The target was a PEGA domain-containing protein.

Target sequence: MKIIKLLFFATLMLSLSFGCKMKNTCELNHTGEIAVTNKTGDVLDVYIDNLKVFSLDNLATKTIDKPVGEYKVKCLKYPNEWEQTVIIIECETVSVQFPESEE

Starting minibinder sequence: DDDDDDEDRFLERIKRRLLARLRRYDQAGAANRASARERRRTRRQFRRLAAALEARRRRRQRQQQ

In silico complex, binder last:
């Protein structure tokens, strides 16, 4: 019984030492989300930093995770091109709409 | 930790760049809708970034107490 009690107390003490808070996946990976919404009337090809990430139907929204940083979001449907620069902050979602809202 | 400090420095650099851009917009004046739209977008991003950096600073202070 004495050895088992010591292991139990040692395990309990280790648990207390690790703290009570766990980091979210976005905190561990240092990522945020970009939510892209298409209101152009056409299907768009969406690029982030010149790499195609998806096609997006009219009136659809898709999200993508990116590390903290600065990104150019470009959407193409010949002859039209739209571009917005976004800043990704850890565990935040930035929304971009094409065409850009005038609000 | 070191990764958070690097991210803070990176975000501070971007914030300073956006502020400089806003000052250039103010000097040039908003002559058309495209320039006005760019200024609004830039100001919005600057505010987001400033708020995020302040929140990160406060969070770090709470963790050190």
């Amino acid at each position: 019984m004495k050895i088992i009690k010591l292991l139990f107390f040692a395990t309990l003490m280790l648990s207390l030492s690790f703290g009570c808070k766990m980091k979210n996946t976005c905190e561990l990976n240092h990522t945020g989300e970009i939510a892209v919404t298409n209101k152009t009337g056409d299907v768009l090809d969406v690029y982030i930093d010149n790499l195609k990430v998806f096609s997006l139907d009219n009136l659809a929204t898709k999200t993508i995770d990116k590390p903290v940083g600065e990104y150019k979001v470009k959407c193409l449907k010949y002859p039209n091109e739209w571009e917005q620069t976004v800043i990704i902050i850890e565990c935040e979602t930035v929304s971009v709409q094409f065409p850009e809202s005038e609000e | 930790d070191d990764d958070d400090d690097d991210e803070d420095r990176f975000l501070e650099r971007i914030k300073r760049r956006l502020l400089a851009r806003l000052r250039r917009y103010d000097q040039a004046g908003a002559a058309n809708r495209a320039s006005a739209r760019e200024r609004r977008r830039t100001r919005r991003q600057f505010r987001r970034l400033a708020a995020a950096l302040e929140a990160r600073r406060r969070r770090r202070q709470r963790q050190q107490q």

All structures and binding effects described here were predicted by computation, and none was measured.

The first mutant, with lysine in place of the binder's Arg41 and tryptophan in place of Leu49, was expected to be a far weaker binder than the starting design. On helix 2, Arg41 had formed a salt bridge with target Glu100, while Leu49 lay against target Ile87 and Ile89. The mutant could not be placed reliably, perhaps because tryptophan crowded those isoleucines.

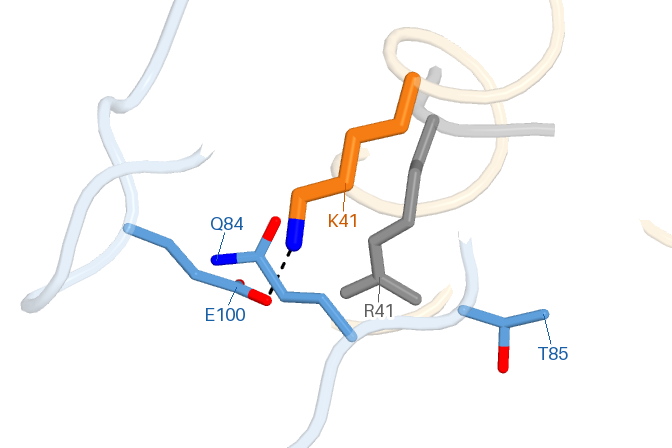
Lysine (orange) in place of Arg41 (gray), with target Gln84, Thr85 and Glu100 (blue). Only one of the repeated predictions is pictured each time, with dashes for its possible hydrogen bonds; the discussion ignores those that don't recur across predictions.

With aspartate in place of Arg37 and glutamate in place of Arg48, computed binding went down. These helix 2 arginines had paired with target Glu100 and Glu92, respectively. No dependable complex emerged, plausibly because reversing their charges turned attraction into repulsion.

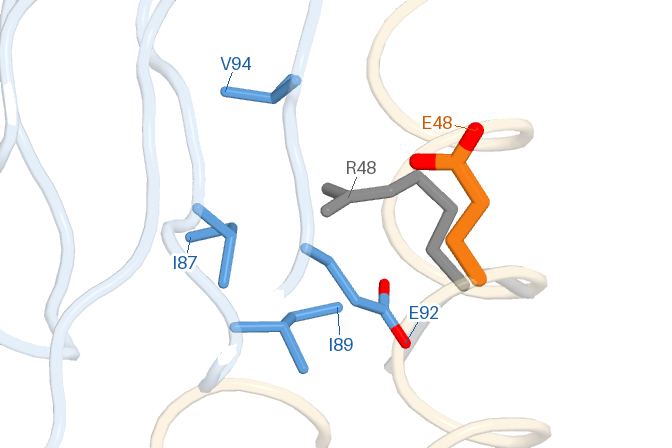
Glutamate in place of Arg48, with target Ile87, Ile89, Glu92 and Val94.

Aspartate in place of Glu7, lysine in place of Arg37 and proline in place of Arg41 were together computed to be highly unfavorable. Glu7, on helix 1, had hydrogen-bonded to target His30, and both arginines had engaged target Glu100. The new binding mode was unresolved, though proline may have disrupted helix 2.

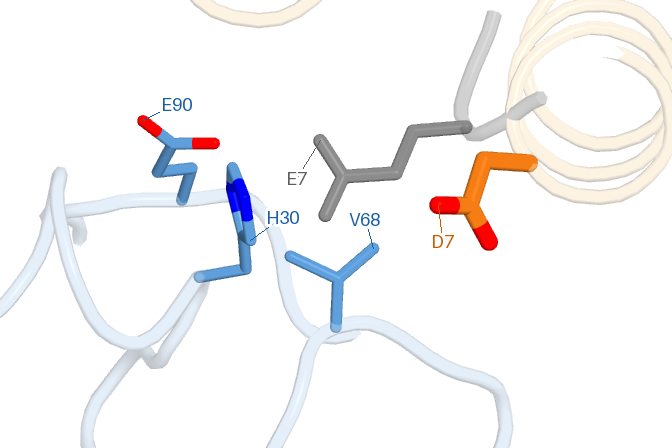
Aspartate in place of Glu7, with target His30, Val68 and Glu90.

Asparagine in place of both Arg41 and Gln45 sent computed binding sharply up, and this mutant became the incumbent. Position 41 gave up its salt bridge to target Glu100, while position 45 stayed against target Ile87. Both asparagines hydrogen-bonded to the backbone of target Thr85, suggesting that short amides suited this strand, although their contributions were not separated.

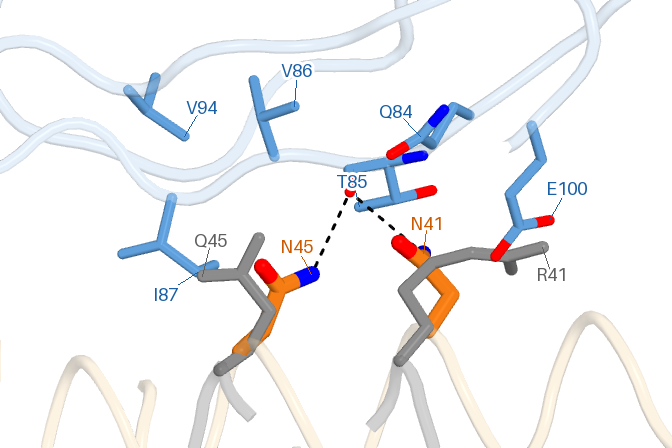
Asparagines in place of Arg41 and Gln45, with target Thr85, Ile87 and Glu100.

Tyrosine in place of Phe10, combined with phenylalanine in place of Leu49, was expected to hurt badly. Phe10 had rested on target Val68 and Gly69, and Leu49 on target Ile87 and Ile89. The larger side chains may have fitted poorly, but no trustworthy model was available to show it.

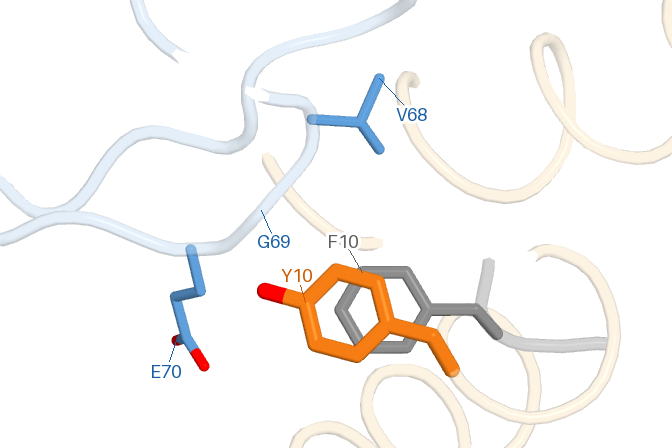
Tyrosine in place of Phe10, with target Val68, Gly69 and Glu70.

A mutant carrying lysine in place of Arg21 and glutamate in place of Arg56 was far inferior by the score. Arg21 had formed a salt bridge with target Glu70, and Arg56 had grazed target Glu90. Neither replacement held a lasting contact, and the added negative charge probably suited this acidic surface poorly.

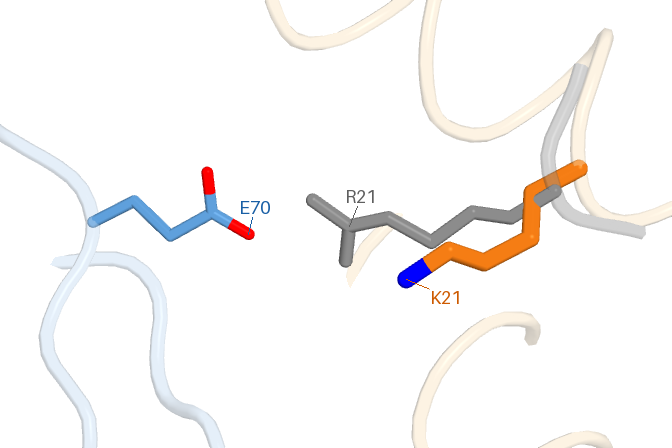
Lysine in place of Arg21, with target Glu70.

Serine in place of Asp1, lysine in place of Arg48 and tyrosine in place of Arg56 drove computed binding steeply down. Asp1 and Arg56 had made only glancing contacts, whereas Arg48 had hydrogen-bonded to the backbone of target Ile87 and leaned on target Val94. That made position 48 the likeliest cause, although the mutant's placement was uncertain.

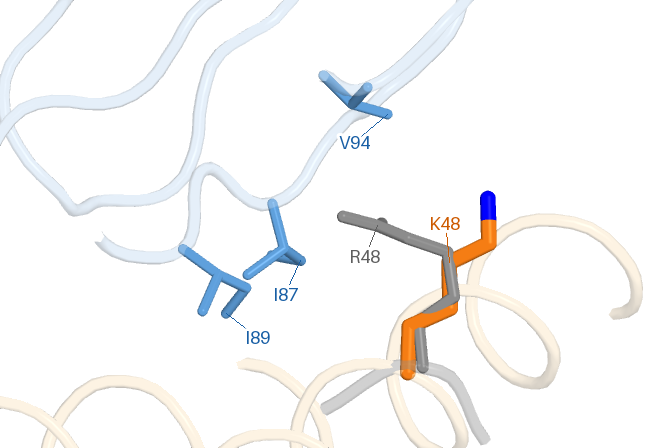
Lysine in place of Arg48, with target Ile87, Ile89 and Val94.

Leucine in place of Phe10 and arginine in place of Ala55 were computed to be favorable, and both entered the incumbent. Leu10 retained the contact with target Val68 but not Gly69. Arg55 reached target Glu92 from a previously uninvolved position on helix 2. This salt bridge may have supplied the gain, but neither mutation was tested alone.

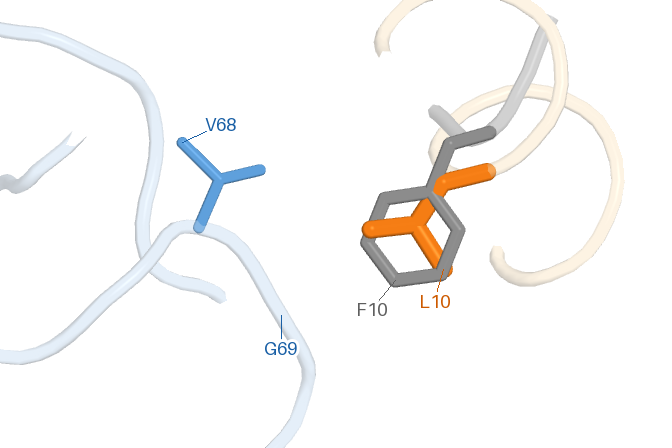
Leucine in place of Phe10, with target Val68 and Gly69.

Isoleucine in place of Leu10, leucine in place of Asn41 and lysine in place of Arg44 gave what was expected to be a weaker binder. Ile10 scarcely reached target Val68, Leu41 traded the hydrogen bond to target Thr85 for packing against Glu100, and position 44 lost its salt bridge to that glutamate. New contacts from binder Arg37 apparently did not compensate.

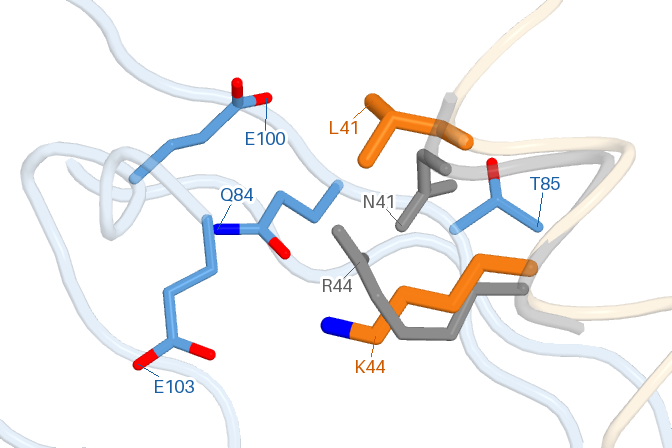
Leucine in place of Asn41 and lysine in place of Arg44, with target Thr85 and Glu100.

With isoleucine in place of Arg44, leucine in place of Asn45 and methionine in place of Leu49, the design was far inferior by the score. The original residues had engaged target Glu100, Thr85 and Ile87. No clear binding mode remained, possibly because nonpolar side chains at 44 and 45 could supply neither the salt bridge nor the hydrogen bond.

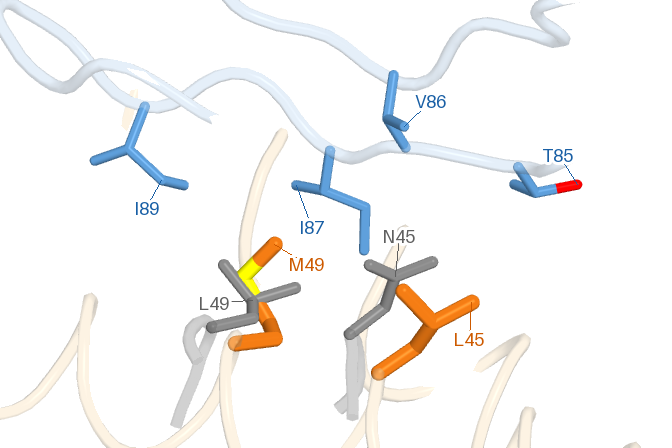
Leucine in place of Asn45 and methionine in place of Leu49, with target Thr85, Ile87 and Ile89.

Lysine in place of Glu7 and histidine in place of Arg37 left computed binding about level, so the incumbent stayed. Lys7 removed a like-charge pairing with target Glu90 but touched target His30 without the former hydrogen bond. His37 added hydrogen bonds to target Glu100 and the Glu83 backbone. Gains and losses may have cancelled.

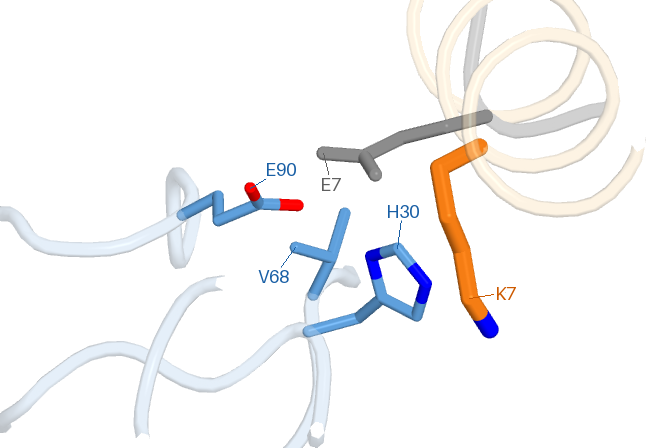
Lysine in place of Glu7, with target His30, Val68 and Glu90.

Methionine in place of Glu7 and glutamine in place of Arg47 were computed to be roughly neutral and were not kept. Met7 lay against target His30 and Val68, shedding both the hydrogen bond and the likely repulsion from target Glu90. Position 47 had no persistent contact before or after.

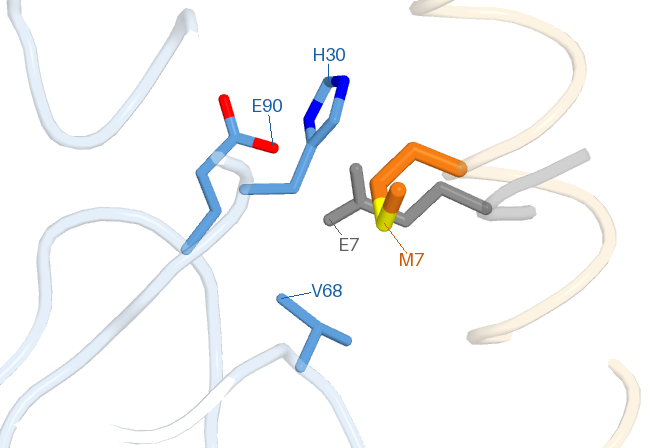
Methionine in place of Glu7, with target His30, Val68 and Glu90.

Leucine in place of Asn41 and proline in place of Leu49 were expected to hurt severely. Asn41 had bonded to the backbone of target Thr85, and Leu49 had covered target Ile87. The complex was poorly defined, but a leucine side chain cannot hydrogen-bond, and proline probably distorted helix 2.

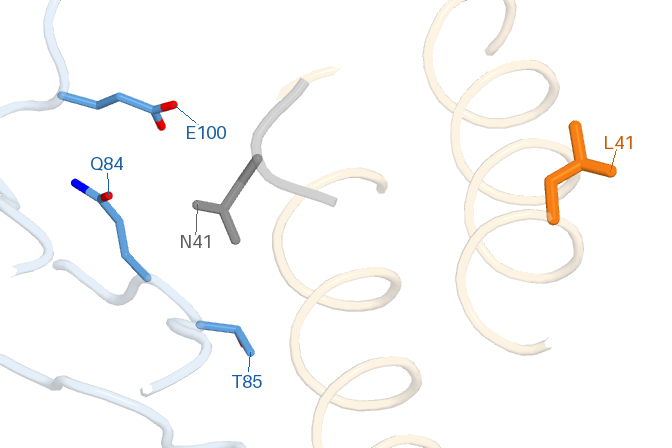
Leucine in place of Asn41, overlaid on the incumbent's pose, with target Gln84, Thr85 and Glu100.

A mutant with leucine in place of Ile14, glutamine in place of Leu18 and serine in place of Leu19 was superior by the score and became the incumbent. On helix 1, Leu14 stayed on target Gly69 but left Glu70, Gln18 exchanged packing on target Ile87 for a hydrogen bond to Glu70, and position 19 remained uninvolved. Binder Arg40 and Asn41 gained bonds to target Glu102 and Gln84, respectively. These polar contacts may have outweighed reduced packing on target Val68 and the lost salt bridge from binder Arg44.

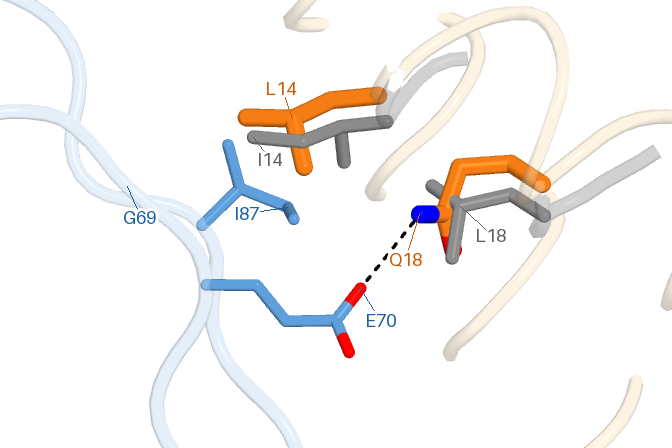
Leucine in place of Ile14 and glutamine in place of Leu18, with target Gly69, Glu70 and Ile87.

Methionine in place of both Glu7 and Leu14, with proline in place of Arg33, was about equal by the score and was not adopted. Met7 again replaced a hydrogen bond with packing, and Met14 reached target Ile87 as well as Gly69. Position 33 lay outside the interface, which may explain why proline was tolerated.

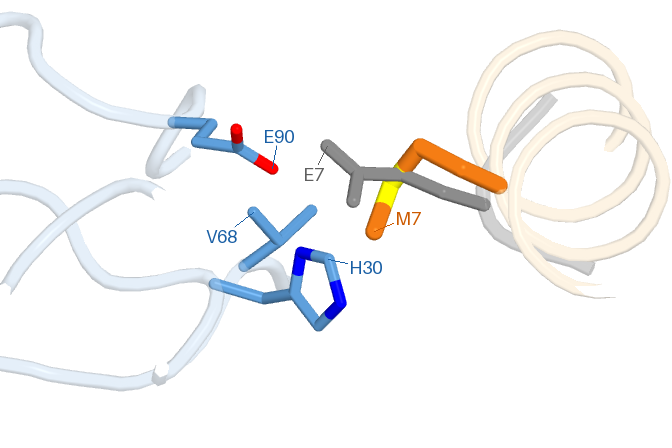
Methionine in place of Glu7, with target His30, Val68 and Glu90.

Lysine in place of Arg17 and phenylalanine in place of Arg44 were computed to be strongly unfavorable. Arg17 had paired with target Glu70, whereas Arg44 had only brushed target Gln84. With no reliable model of the mutant, the contacts did not explain so large a loss.

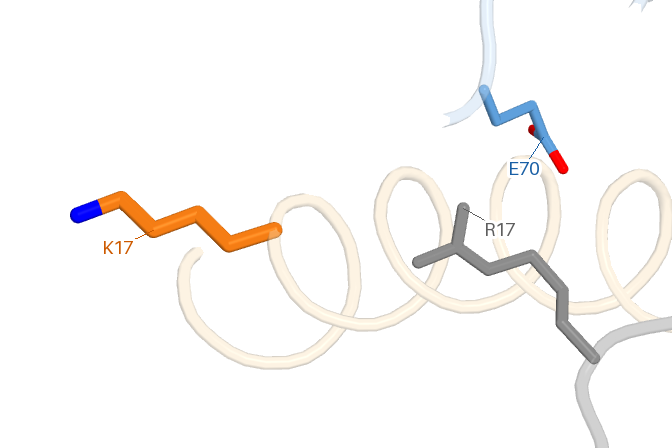
Lysine in place of Arg17, overlaid on the incumbent's pose, with target Glu70.

Methionine in place of both Glu7 and Leu14, this time without the proline, left computed binding essentially unchanged, and the incumbent stood. The methionines again added packing on target Val68 and Ile87, to no evident benefit, while binder Arg40 lost its salt bridge to target Glu102.

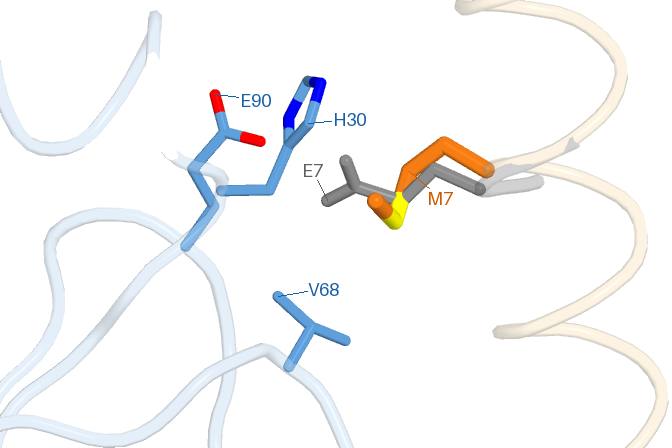
Methionine in place of Glu7, with target His30, Val68 and Glu90.

Lysine in place of Arg17 and glutamate in place of Gln27 were expected neither to help nor to hurt, and were set aside. Lys17 preserved the salt bridge to target Glu70, and position 27 stayed out of regular contact. This tolerance of lysine implicated Phe44 in the earlier loss.

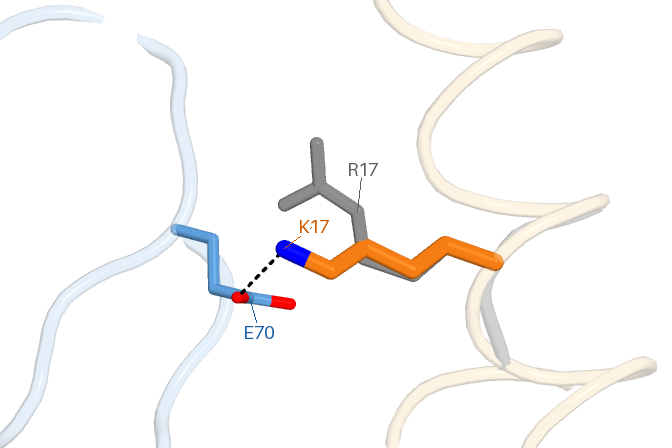
Lysine in place of Arg17, with target Glu70.

With asparagine in place of both Asp3 and Arg48, and lysine in place of Arg17, computed binding went down. Position 3 remained marginal, and Lys17 still paired with target Glu70. The short Asn48 was the probable cause, since it hardly reached target Ile89 and lost the arginine's contacts with target Ile87, Glu92 and Val94.

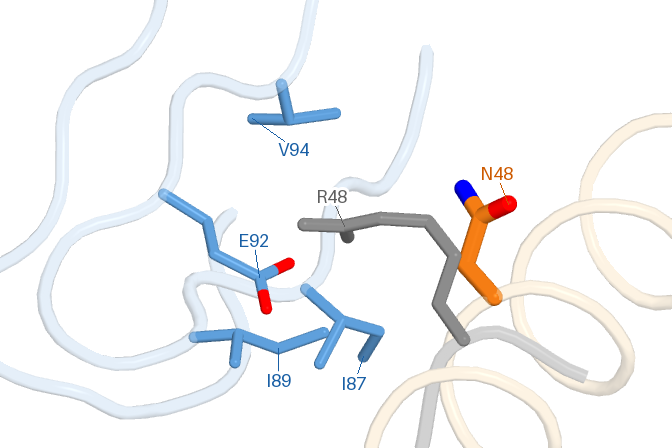
Asparagine in place of Arg48, with target Ile87, Ile89, Glu92 and Val94.

The best design carried forward Leu10, Leu14, Gln18, Ser19, Asn41, Asn45 and Arg55. It had a confidently modelled interface and was expected to be a far stronger binder than the starting design.

Final sequence: DDDDDDEDRLLERLKRRQSARLRRYDQAGAANRASARERRNTRRNFRRLAAALERRRRRRQRQQQ

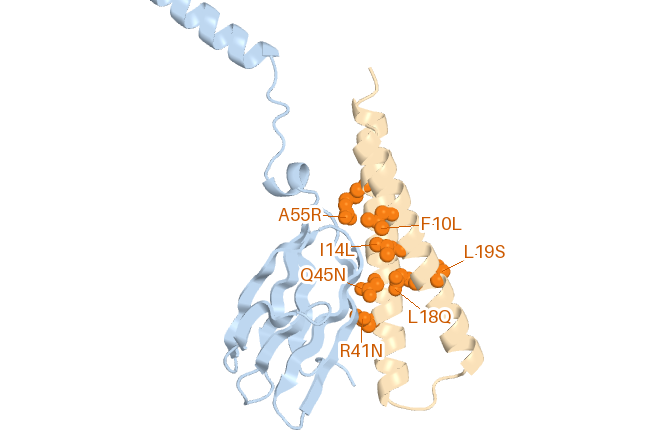
The final complex, with the target pale blue, the binder pale orange and the mutated side chains as orange spheres.

Overall, the predictions favored a binder that hydrogen-bonded to the target's strand and met the surrounding glutamates with positive charge. On helix 2, this meant short amides at 41 and 45 for the backbone of target Thr85, and arginine at 48 to span target Ile87, Ile89, Glu92 and Val94. Binder Arg37, Arg40 and Arg55 paired with target Glu100, Glu102 and Glu92, respectively. On helix 1, arginine or lysine at 17, glutamine at 18 and arginine at 21 suited target Glu70. Modest aliphatic side chains at 10, 14, 49 and 52 covered target Val68, Gly69, Ile87 and Ile89, while position 7 accepted varied chemistry.

The predictions disfavored replacing Arg48, putting acids opposite target glutamates, nonpolar residues at 41, 44 or 45, aromatics at 49, and proline in the contacting stretch of helix 2. Because every mutant combined mutations, these preferences for individual positions remained inferences.